# Fitting a nanobody to a ribose-phosphate pyrophosphokinase domain

How does a binder cover a greasy patch that is rimmed with charges and lies beside a strand whose backbone needs hydrogen-bond partners? That is the problem posed by this site on a ribose-phosphate pyrophosphokinase N-terminal domain-containing protein from the FCB group of bacteria. Every structure and every verdict on binding here is a prediction from a modeled interface, not a measurement.

Target sequence: MPELKLFAGRSNPRLAERIAKLVGQRLGECQIRNFSDGEIWVKYAENIRGSDVFIIQSTNPPADNLMELLIMVDAARRASARRVTAVIP

Starting nanobody: QVQLVESGGGLVQAGGSLRLSCAVSGRTFSVYAVGWFRQAPGKEREFVAGIRWSTNRTYVADSAKGRFTISRDNAKNSVYLQMDSLKPEDTALYYCAALARIGRTGSGFIIPDLYWGQGTQVTVSS

Predicted structure:
């Protein structure tokens, strides 16, 4: 069976932790960084191949939050996640 | 569901300009954002610029800030990347991508995905 993995973007870390607690799971290890030139970089620091990936990210302005979600979805697909679901409060 | 077609790539001398177009069609009501990515040979695909579909608010990566401008023609559902002051380092295959809702779970969560165009080549000669 595909494993469920829960990850958070940076827009609302407090809400993400509350959702993780309600679901009874820990947030997965994901590195999200801005390089000095502002490029957003995302790396899933655990094996998500074949997993159902859930991303918790508020997409309220500024546009950065929505772009971060876009990049997190791309990174998850490139890491061969079976399914990606967004929790957008 | 959503289709994207890029155009406008080509060969241009350093310091020159080029305007890329991305025609977005299909279920455009489900689109949250459109972004431009690029991939140079032997490098990972990198984000360049994006536009929020609902508000036309923009974000440009620092590597392109001040030189590239993203915009949208709401009437045509087209997204443009105006590239000025081009450098040989900008040589890459440029893709547009749409972040769109493809469904919902039974609990109401969003199932997003990225739809990709086929890419348009930009080559900047010195």

In the starting model, the nanobody's framework and its three binding loops, CDR1 to CDR3, cover a target helix bearing L66, M67, L70 and V73. CDR3 also reaches the nearby strand, where binder I110 makes a backbone hydrogen bond with target A86. Each mutant is built on the best design so far, and every substitution is in the binder.

1. Y59→R + L114→K puts positive charges in place of a CDR2 tyrosine that rests on target I40, D64 and M67 and a CDR3 leucine that covers target L70, V73 and D74. When the pair is modeled, the complex is greatly destabilized. No reliable binding pose emerges, possibly because charged groups are costly to bury against these largely nonpolar surfaces.

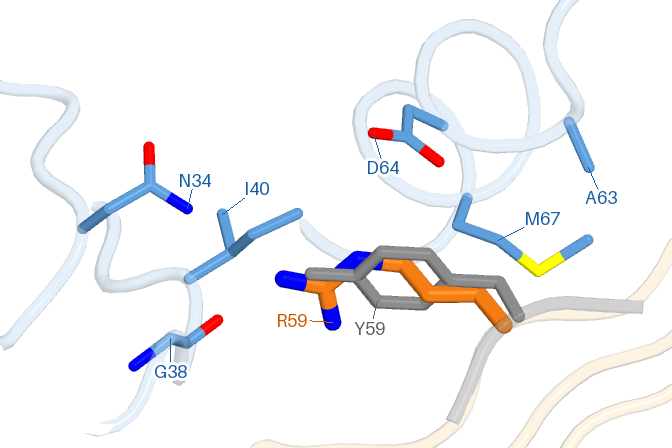
Y59→R laid onto the earlier pose near target I40, D64 and M67, with the old side chain gray, the new one orange and target residues blue. These views use one predicted model apiece and draw its polar contacts as dashes; the text counts only contacts that most of the models share.

2. F109→I + L114→H changes CDR3 at F109, which lies against target F54, T85 and V87, and at the leucine on the target helix. Against the starting design, this mutant is predicted to lose heavily on binding. It cannot be placed with confidence, so the loss of nonpolar surface is only a plausible cause.

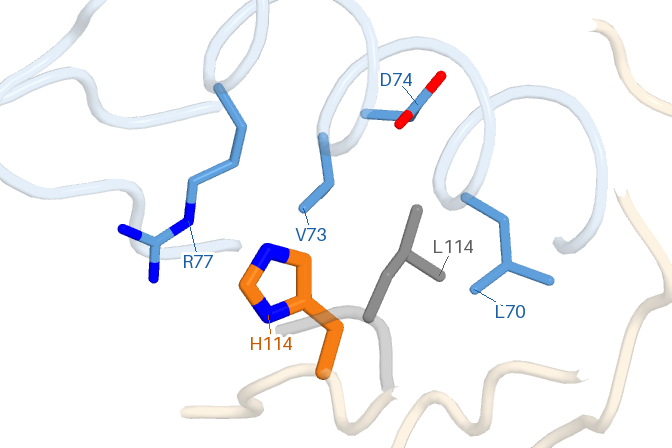
L114→H beside target L70, V73, D74 and R77.

3. L99→V + D113→T shortens a CDR3 leucine touching target L69, L70 and V73 and removes the charge that pairs with target R77. The predicted interaction suffers badly. The pose is uncertain; valine may be too short to reach the helix, but its effect cannot be separated from the threonine's.

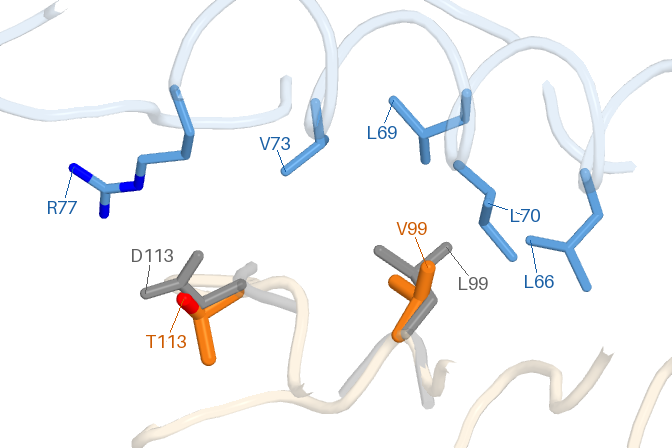
L99→V + D113→T laid onto the earlier pose, with target L69, L70, V73 and R77.

4. I111→L + P112→A alters a CDR3 isoleucine that only grazes target R83, V84 and T85 and a proline that sits on target V84, T85 and A86. With both in place, the modeled target is engaged far better than by the starting design, and the pair is carried forward. L111 now packs against target T85 and V87, while A112 takes over the backbone hydrogen bond with target A86. The pairing slides along, so that I110 bonds with target I88 and F109 meets target I19, V87 and P89. Proline has no backbone NH to donate, so alanine may permit better strand pairing, although the leucine could also contribute.

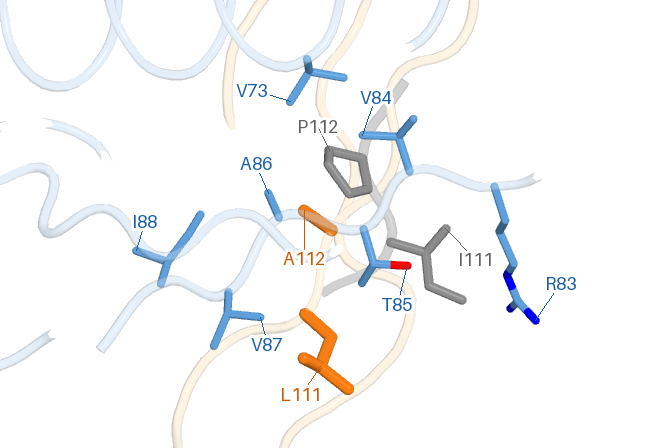
I111→L + P112→A along the target strand from R83 to I88.

5. Y32→L + A112→V replaces a CDR1 tyrosine that hydrogen-bonds to target T59 and touches target L66 and I88, and enlarges the alanine paired with target A86. This is expected to make the nanobody a much looser binder than the best design so far. L32 keeps only target L66, and V112 presses on target A86 and I88 without the backbone bond. A branched side chain may hold the strands apart, though neither substitution is tested alone.

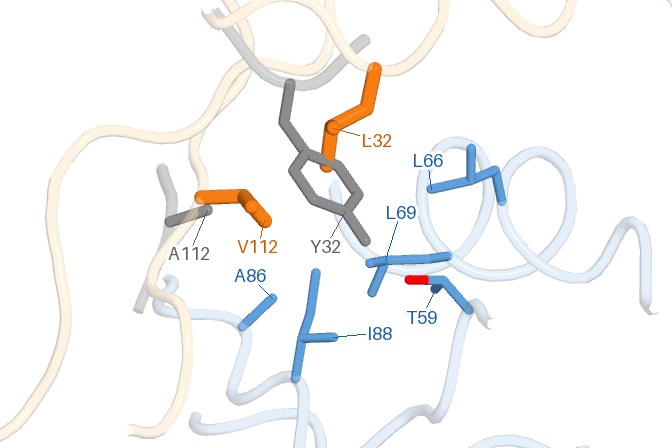
Y32→L + A112→V with target T59, L66, A86 and I88.

6. R52→W + L111→T exchanges a CDR2 arginine, which bonds to the backbone of target T59 and leans on target L66, and the leucine on target T85 and V87. The mutant behaves in the model as a severely compromised binder. W52 bonds to the backbone of target A63 and spreads over the helix, while T111 loses target V87. The added helix contacts apparently cannot repay what the arginine and leucine supply.

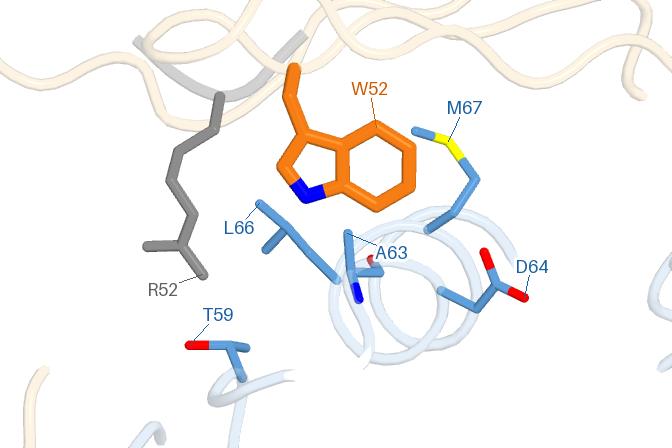
R52→W among target T59, A63, D64, L66 and M67.

7. F109→I + I110→P changes the ring lying on target I19, V87 and P89 and its neighbor, which pairs with target I88. When these substitutions are modeled, the complex is destabilized. The pose shifts, and I109 only skims the target strand, while P110 keeps its backbone bond and packing with target I88. Poorer reach at binder position 109 is a likely cause, though proline's rigidity may matter too.

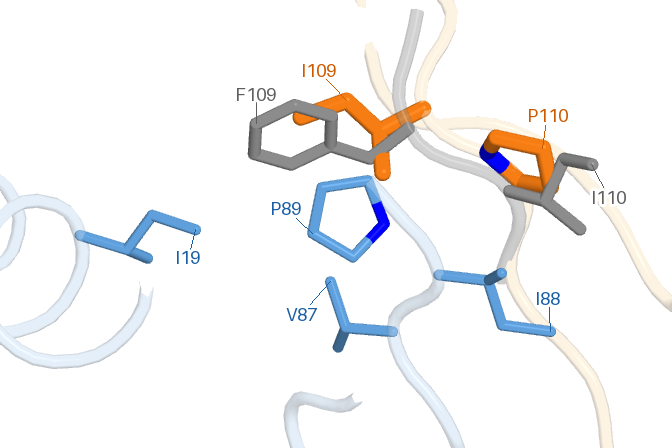
F109→I + I110→P beside target I19, V87, I88 and P89.

8. F109→L + I110→V revisits the same positions, which cover target I19 and the end of the target strand. Against the best design so far, the mutant is predicted roughly to tie on binding, and it is not kept. L109 holds target V87 and P89, and V110 preserves the contacts with target I88, suggesting that an aromatic ring is not essential here. Binder Y32 loses its hydrogen bond to target T59 at no evident net cost.

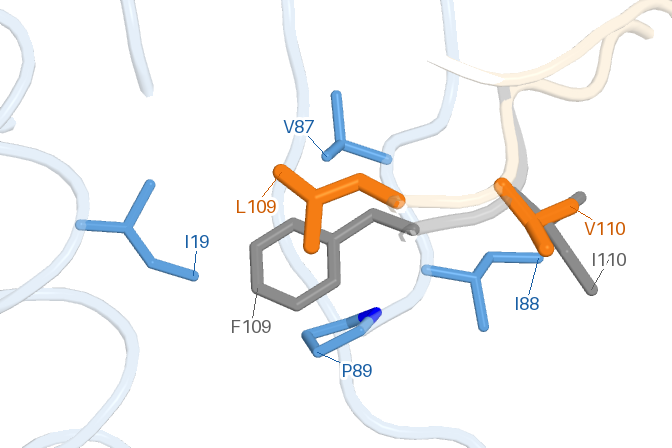
F109→L + I110→V beside target I19, V87, I88 and P89.

9. L99→W + L114→E swaps two CDR3 leucines, the first now on target L69 and L70 and the second on target V73. The computed interaction with the target suffers greatly. W99 touches target L70 and V73, and E114 forms a salt bridge with target R77, but binder W116 loses target D74. Extra bulk or a partly buried charge may cost more than the new ion pair returns.

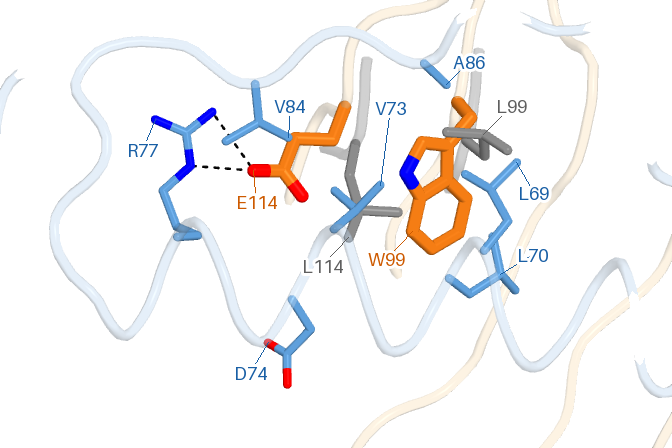
L99→W + L114→E with target L69, L70, V73, D74 and R77.

10. I51→V + F109→G trims a CDR2 residue that scarcely reaches target M67 and removes the side chain covering target I19, V87 and P89. With these in place, predicted engagement is far worse than for the best design so far. V51 remains marginal, and G109 merely brushes target I88 and P89. Lost packing and a floppier CDR3 seem the likeliest explanation.

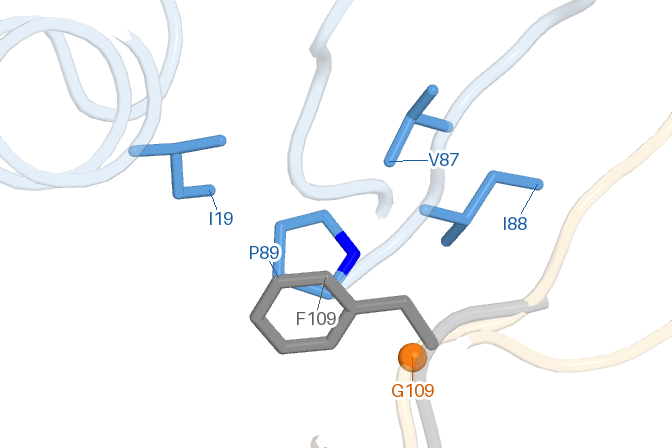
F109→G near target I19, V87, I88 and P89.

11. G35→S + A112→G adds a side chain at a CDR1 position with no consistent target contact and strips the methyl from the alanine paired with target A86. The expected result is a far looser binder, for which no dependable pose is found. Glycine may make the paired strand too flexible, or serine may crowd the nanobody's own structure.

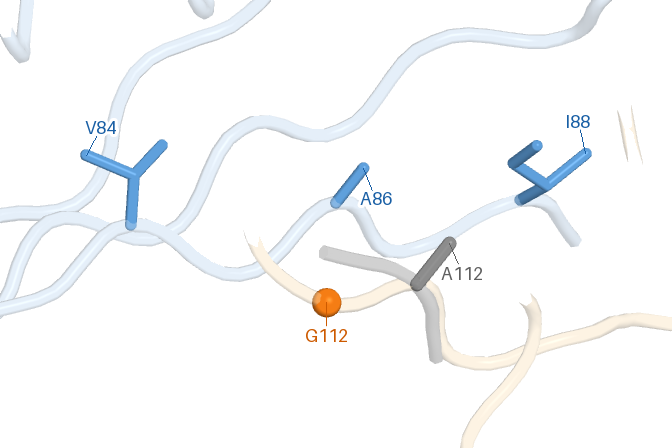
A112→G beside target V84, A86 and I88.

12. I110→V + L111→W shrinks the residue on target I88 and enlarges the one on target T85 and V87. This mutant is modeled as a badly compromised binder. V110 keeps its contacts and W111 even adds target F54, so these contacts do not explain the result. Since V110 is tolerated in mutant 8, suspicion falls on the bulk of tryptophan.

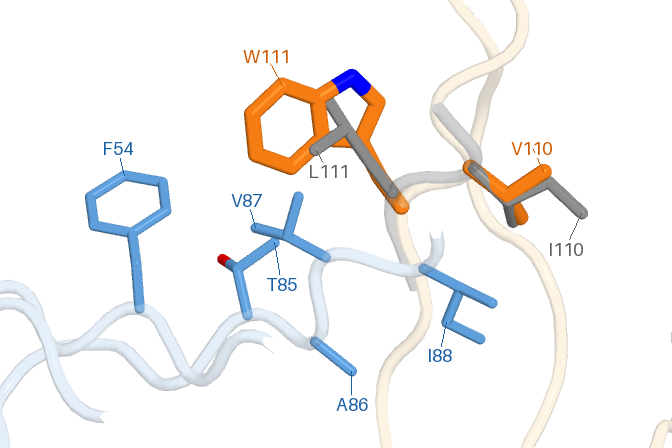
I110→V + L111→W with target F54, T85, V87 and I88.

13. R52→W + R57→I removes two CDR2 arginines, one bonded to the backbone of target T59 and one only glancing off target P61 and A63. Modeling the pair gives a strongly destabilized complex. W52 lies against target P61, A63 and L66 without that bond, and I57 stays peripheral. Both mutants carrying W52 fare poorly, which suggests that arginine better suits the polar backbone of this target loop.

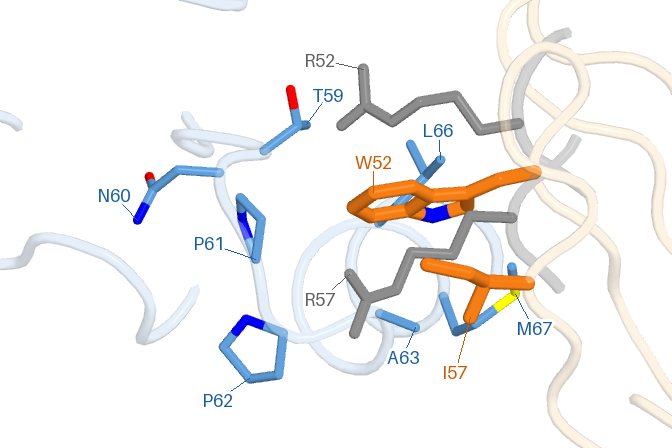
R52→W + R57→I near target T59, P61, A63 and L66.

14. L99→Y + F109→Y installs tyrosines where CDR3 meets target L69 and L70 and target I19, V87 and P89. Against the best design so far, the prediction is a heavy loss in binding. No trustworthy pose is available to inspect. Either hydroxyl could be stranded in nonpolar surroundings, and a ring may be too large at binder position 99.

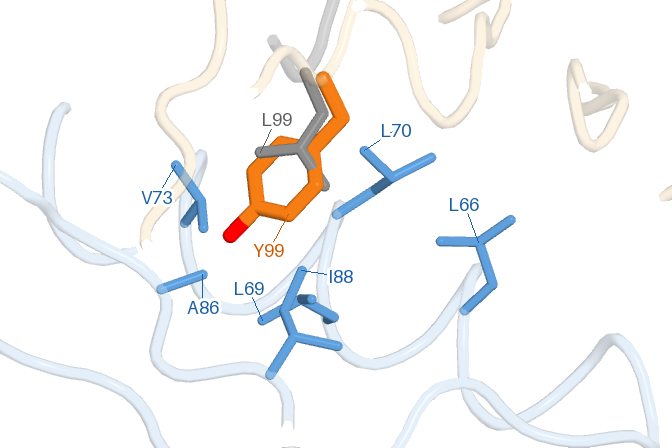
L99→Y among target L66, L69, L70, V73 and I88.

15. Y32→D + L114→D puts aspartates in place of the tyrosine on target T59, L66 and I88 and the leucine on target V73. The predicted interaction suffers severely, and the nanobody finds no settled position. A short carboxylate probably pays a high price for shedding water beside these hydrophobic side chains.

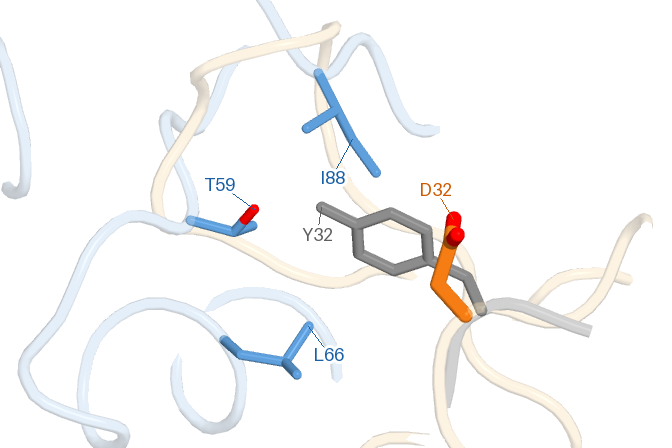
Y32→D laid onto the earlier pose, with target T59, L66 and I88.

16. G35→N + L111→F enlarges both the CDR1 glycine, which has no steady partner on the target, and the leucine on target T85 and V87. With this pair in place, the target is expected to be engaged far less well. The pose is unresolved, but crowding is plausible at either site, as neither position has so far done well with a larger residue.

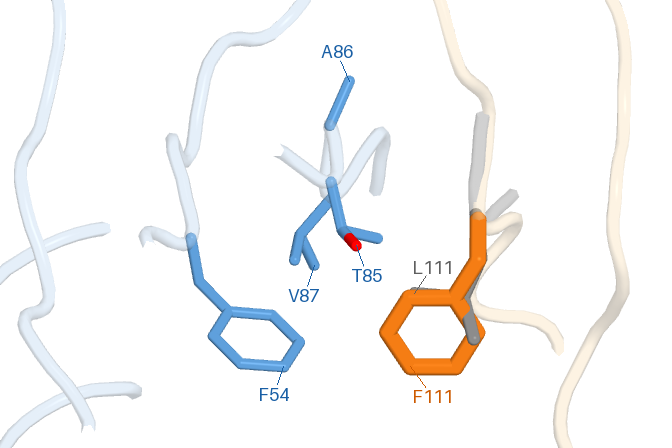
L111→F beside target F54, T85, A86 and V87.

17. A112→L + D113→Y adds bulk at the alanine paired with target A86 and at an aspartate that now only grazes target V84. The substitutions are predicted to make a much looser binder than the best design so far. The pose shifts: L112 makes backbone bonds with target A86 and I88, Y113 reaches target P89, and binder R52 loses its bond to target T59. Accommodating the larger residues seems to pull the other loops out of position.

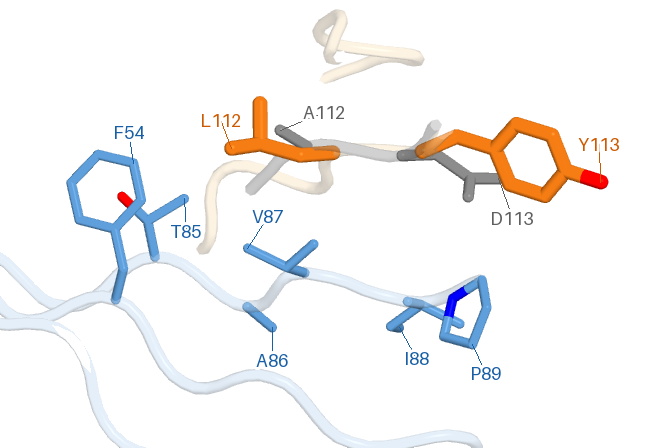
A112→L + D113→Y with the old binder laid onto the new pose, near target F54, A86, I88 and P89.

18. Y32→Q + R101→E replaces the tyrosine on target T59, L66 and I88 and reverses a CDR3 charge that has no steady target contact. The mutant behaves in the model as an improved binder and becomes the best design so far. Q32 only brushes target L66, E101 still has no steady partner, and binder A33 gains contact with target L70. These contacts do little to explain the gain, which might reflect a closer fit of CDR1 or a change in the loops' charge balance.

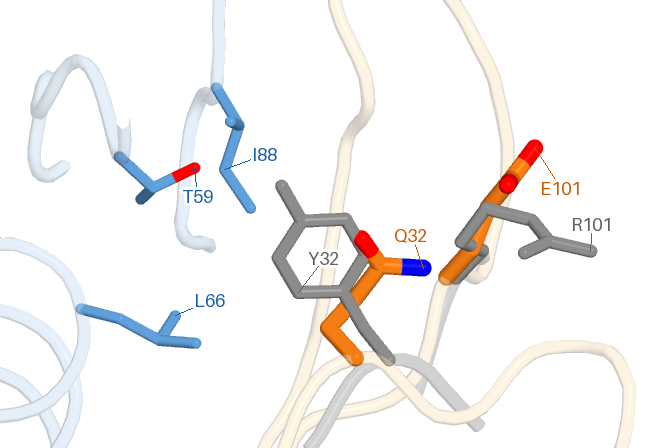
Y32→Q + R101→E with target T59, L66 and I88.

19. R57→S + D113→E shortens a CDR2 arginine that hardly reaches target P61 and lengthens the aspartate grazing target V84. When the pair is modeled, the complex is stabilized, and both substitutions are kept. S57 stays at the margin near target A63, while E113 forms a salt bridge with target R83. Glutamate's extra methylene plausibly supplies the reach, though removing the arginine may help as well.

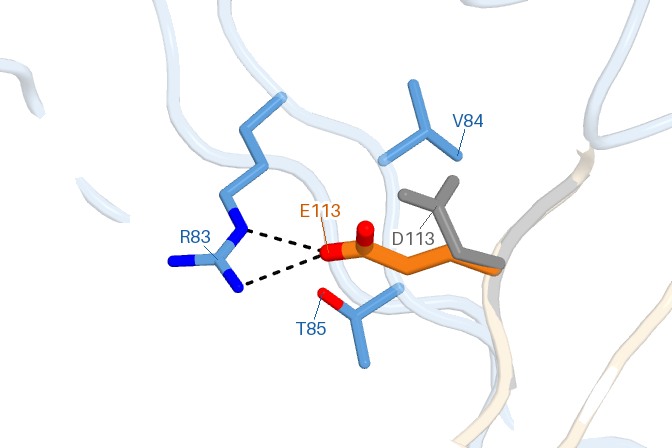
D113→E beside target R83, V84 and T85.

The best design overall is mutant 19, which carries Y32→Q + R57→S + R101→E + I111→L + P112→A + D113→E. It is predicted to bind far better than the starting nanobody, and its interface is modeled with confidence.

Final nanobody: QVQLVESGGGLVQAGGSLRLSCAVSGRTFSVQAVGWFRQAPGKEREFVAGIRWSTNSTYVADSAKGRFTISRDNAKNSVYLQMDSLKPEDTALYYCAALAEIGRTGSGFILAELYWGQGTQVTVSS

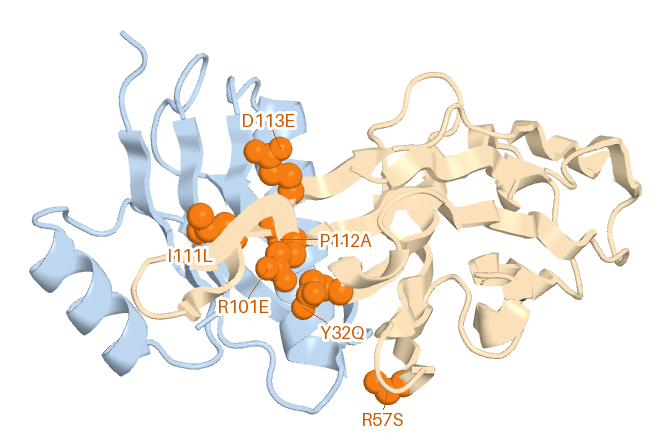
The whole final complex, with the target pale blue, the binder pale orange and the side chains that differ from the start as orange spheres.

The predictions favor a binder whose CDR3 pairs with the target strand, through backbone bonds from I110 to target I88 and from A112 to target A86. Among the residues tried, the best designs have alanine at binder position 112, leucine at 111 and a hydrophobic side chain with good reach at 109, either phenylalanine or, apparently, leucine. Because substitutions come in pairs, these individual preferences remain inferences.

Over the target helix, the models favor nonpolar cover from binder A33, F47, Y59, L99 and L114, with R52 bonding to the backbone of target T59. Charge fits at the rim, where binder E44, R45 and E113 meet target R78, D74 and R83, respectively. Binder positions 32 and 57 can be neutral and polar, with little contact.

The predictions disfavor mutants that put charges in place of binder Y59 or L114, large aromatic rings at 52, 99 or 111, glycine at 109 or 112, or anything bulkier than alanine at 112. Added contacts alone are a poor guide: the favored side chains are those that fit while leaving both the strand pairing and the helix cover intact.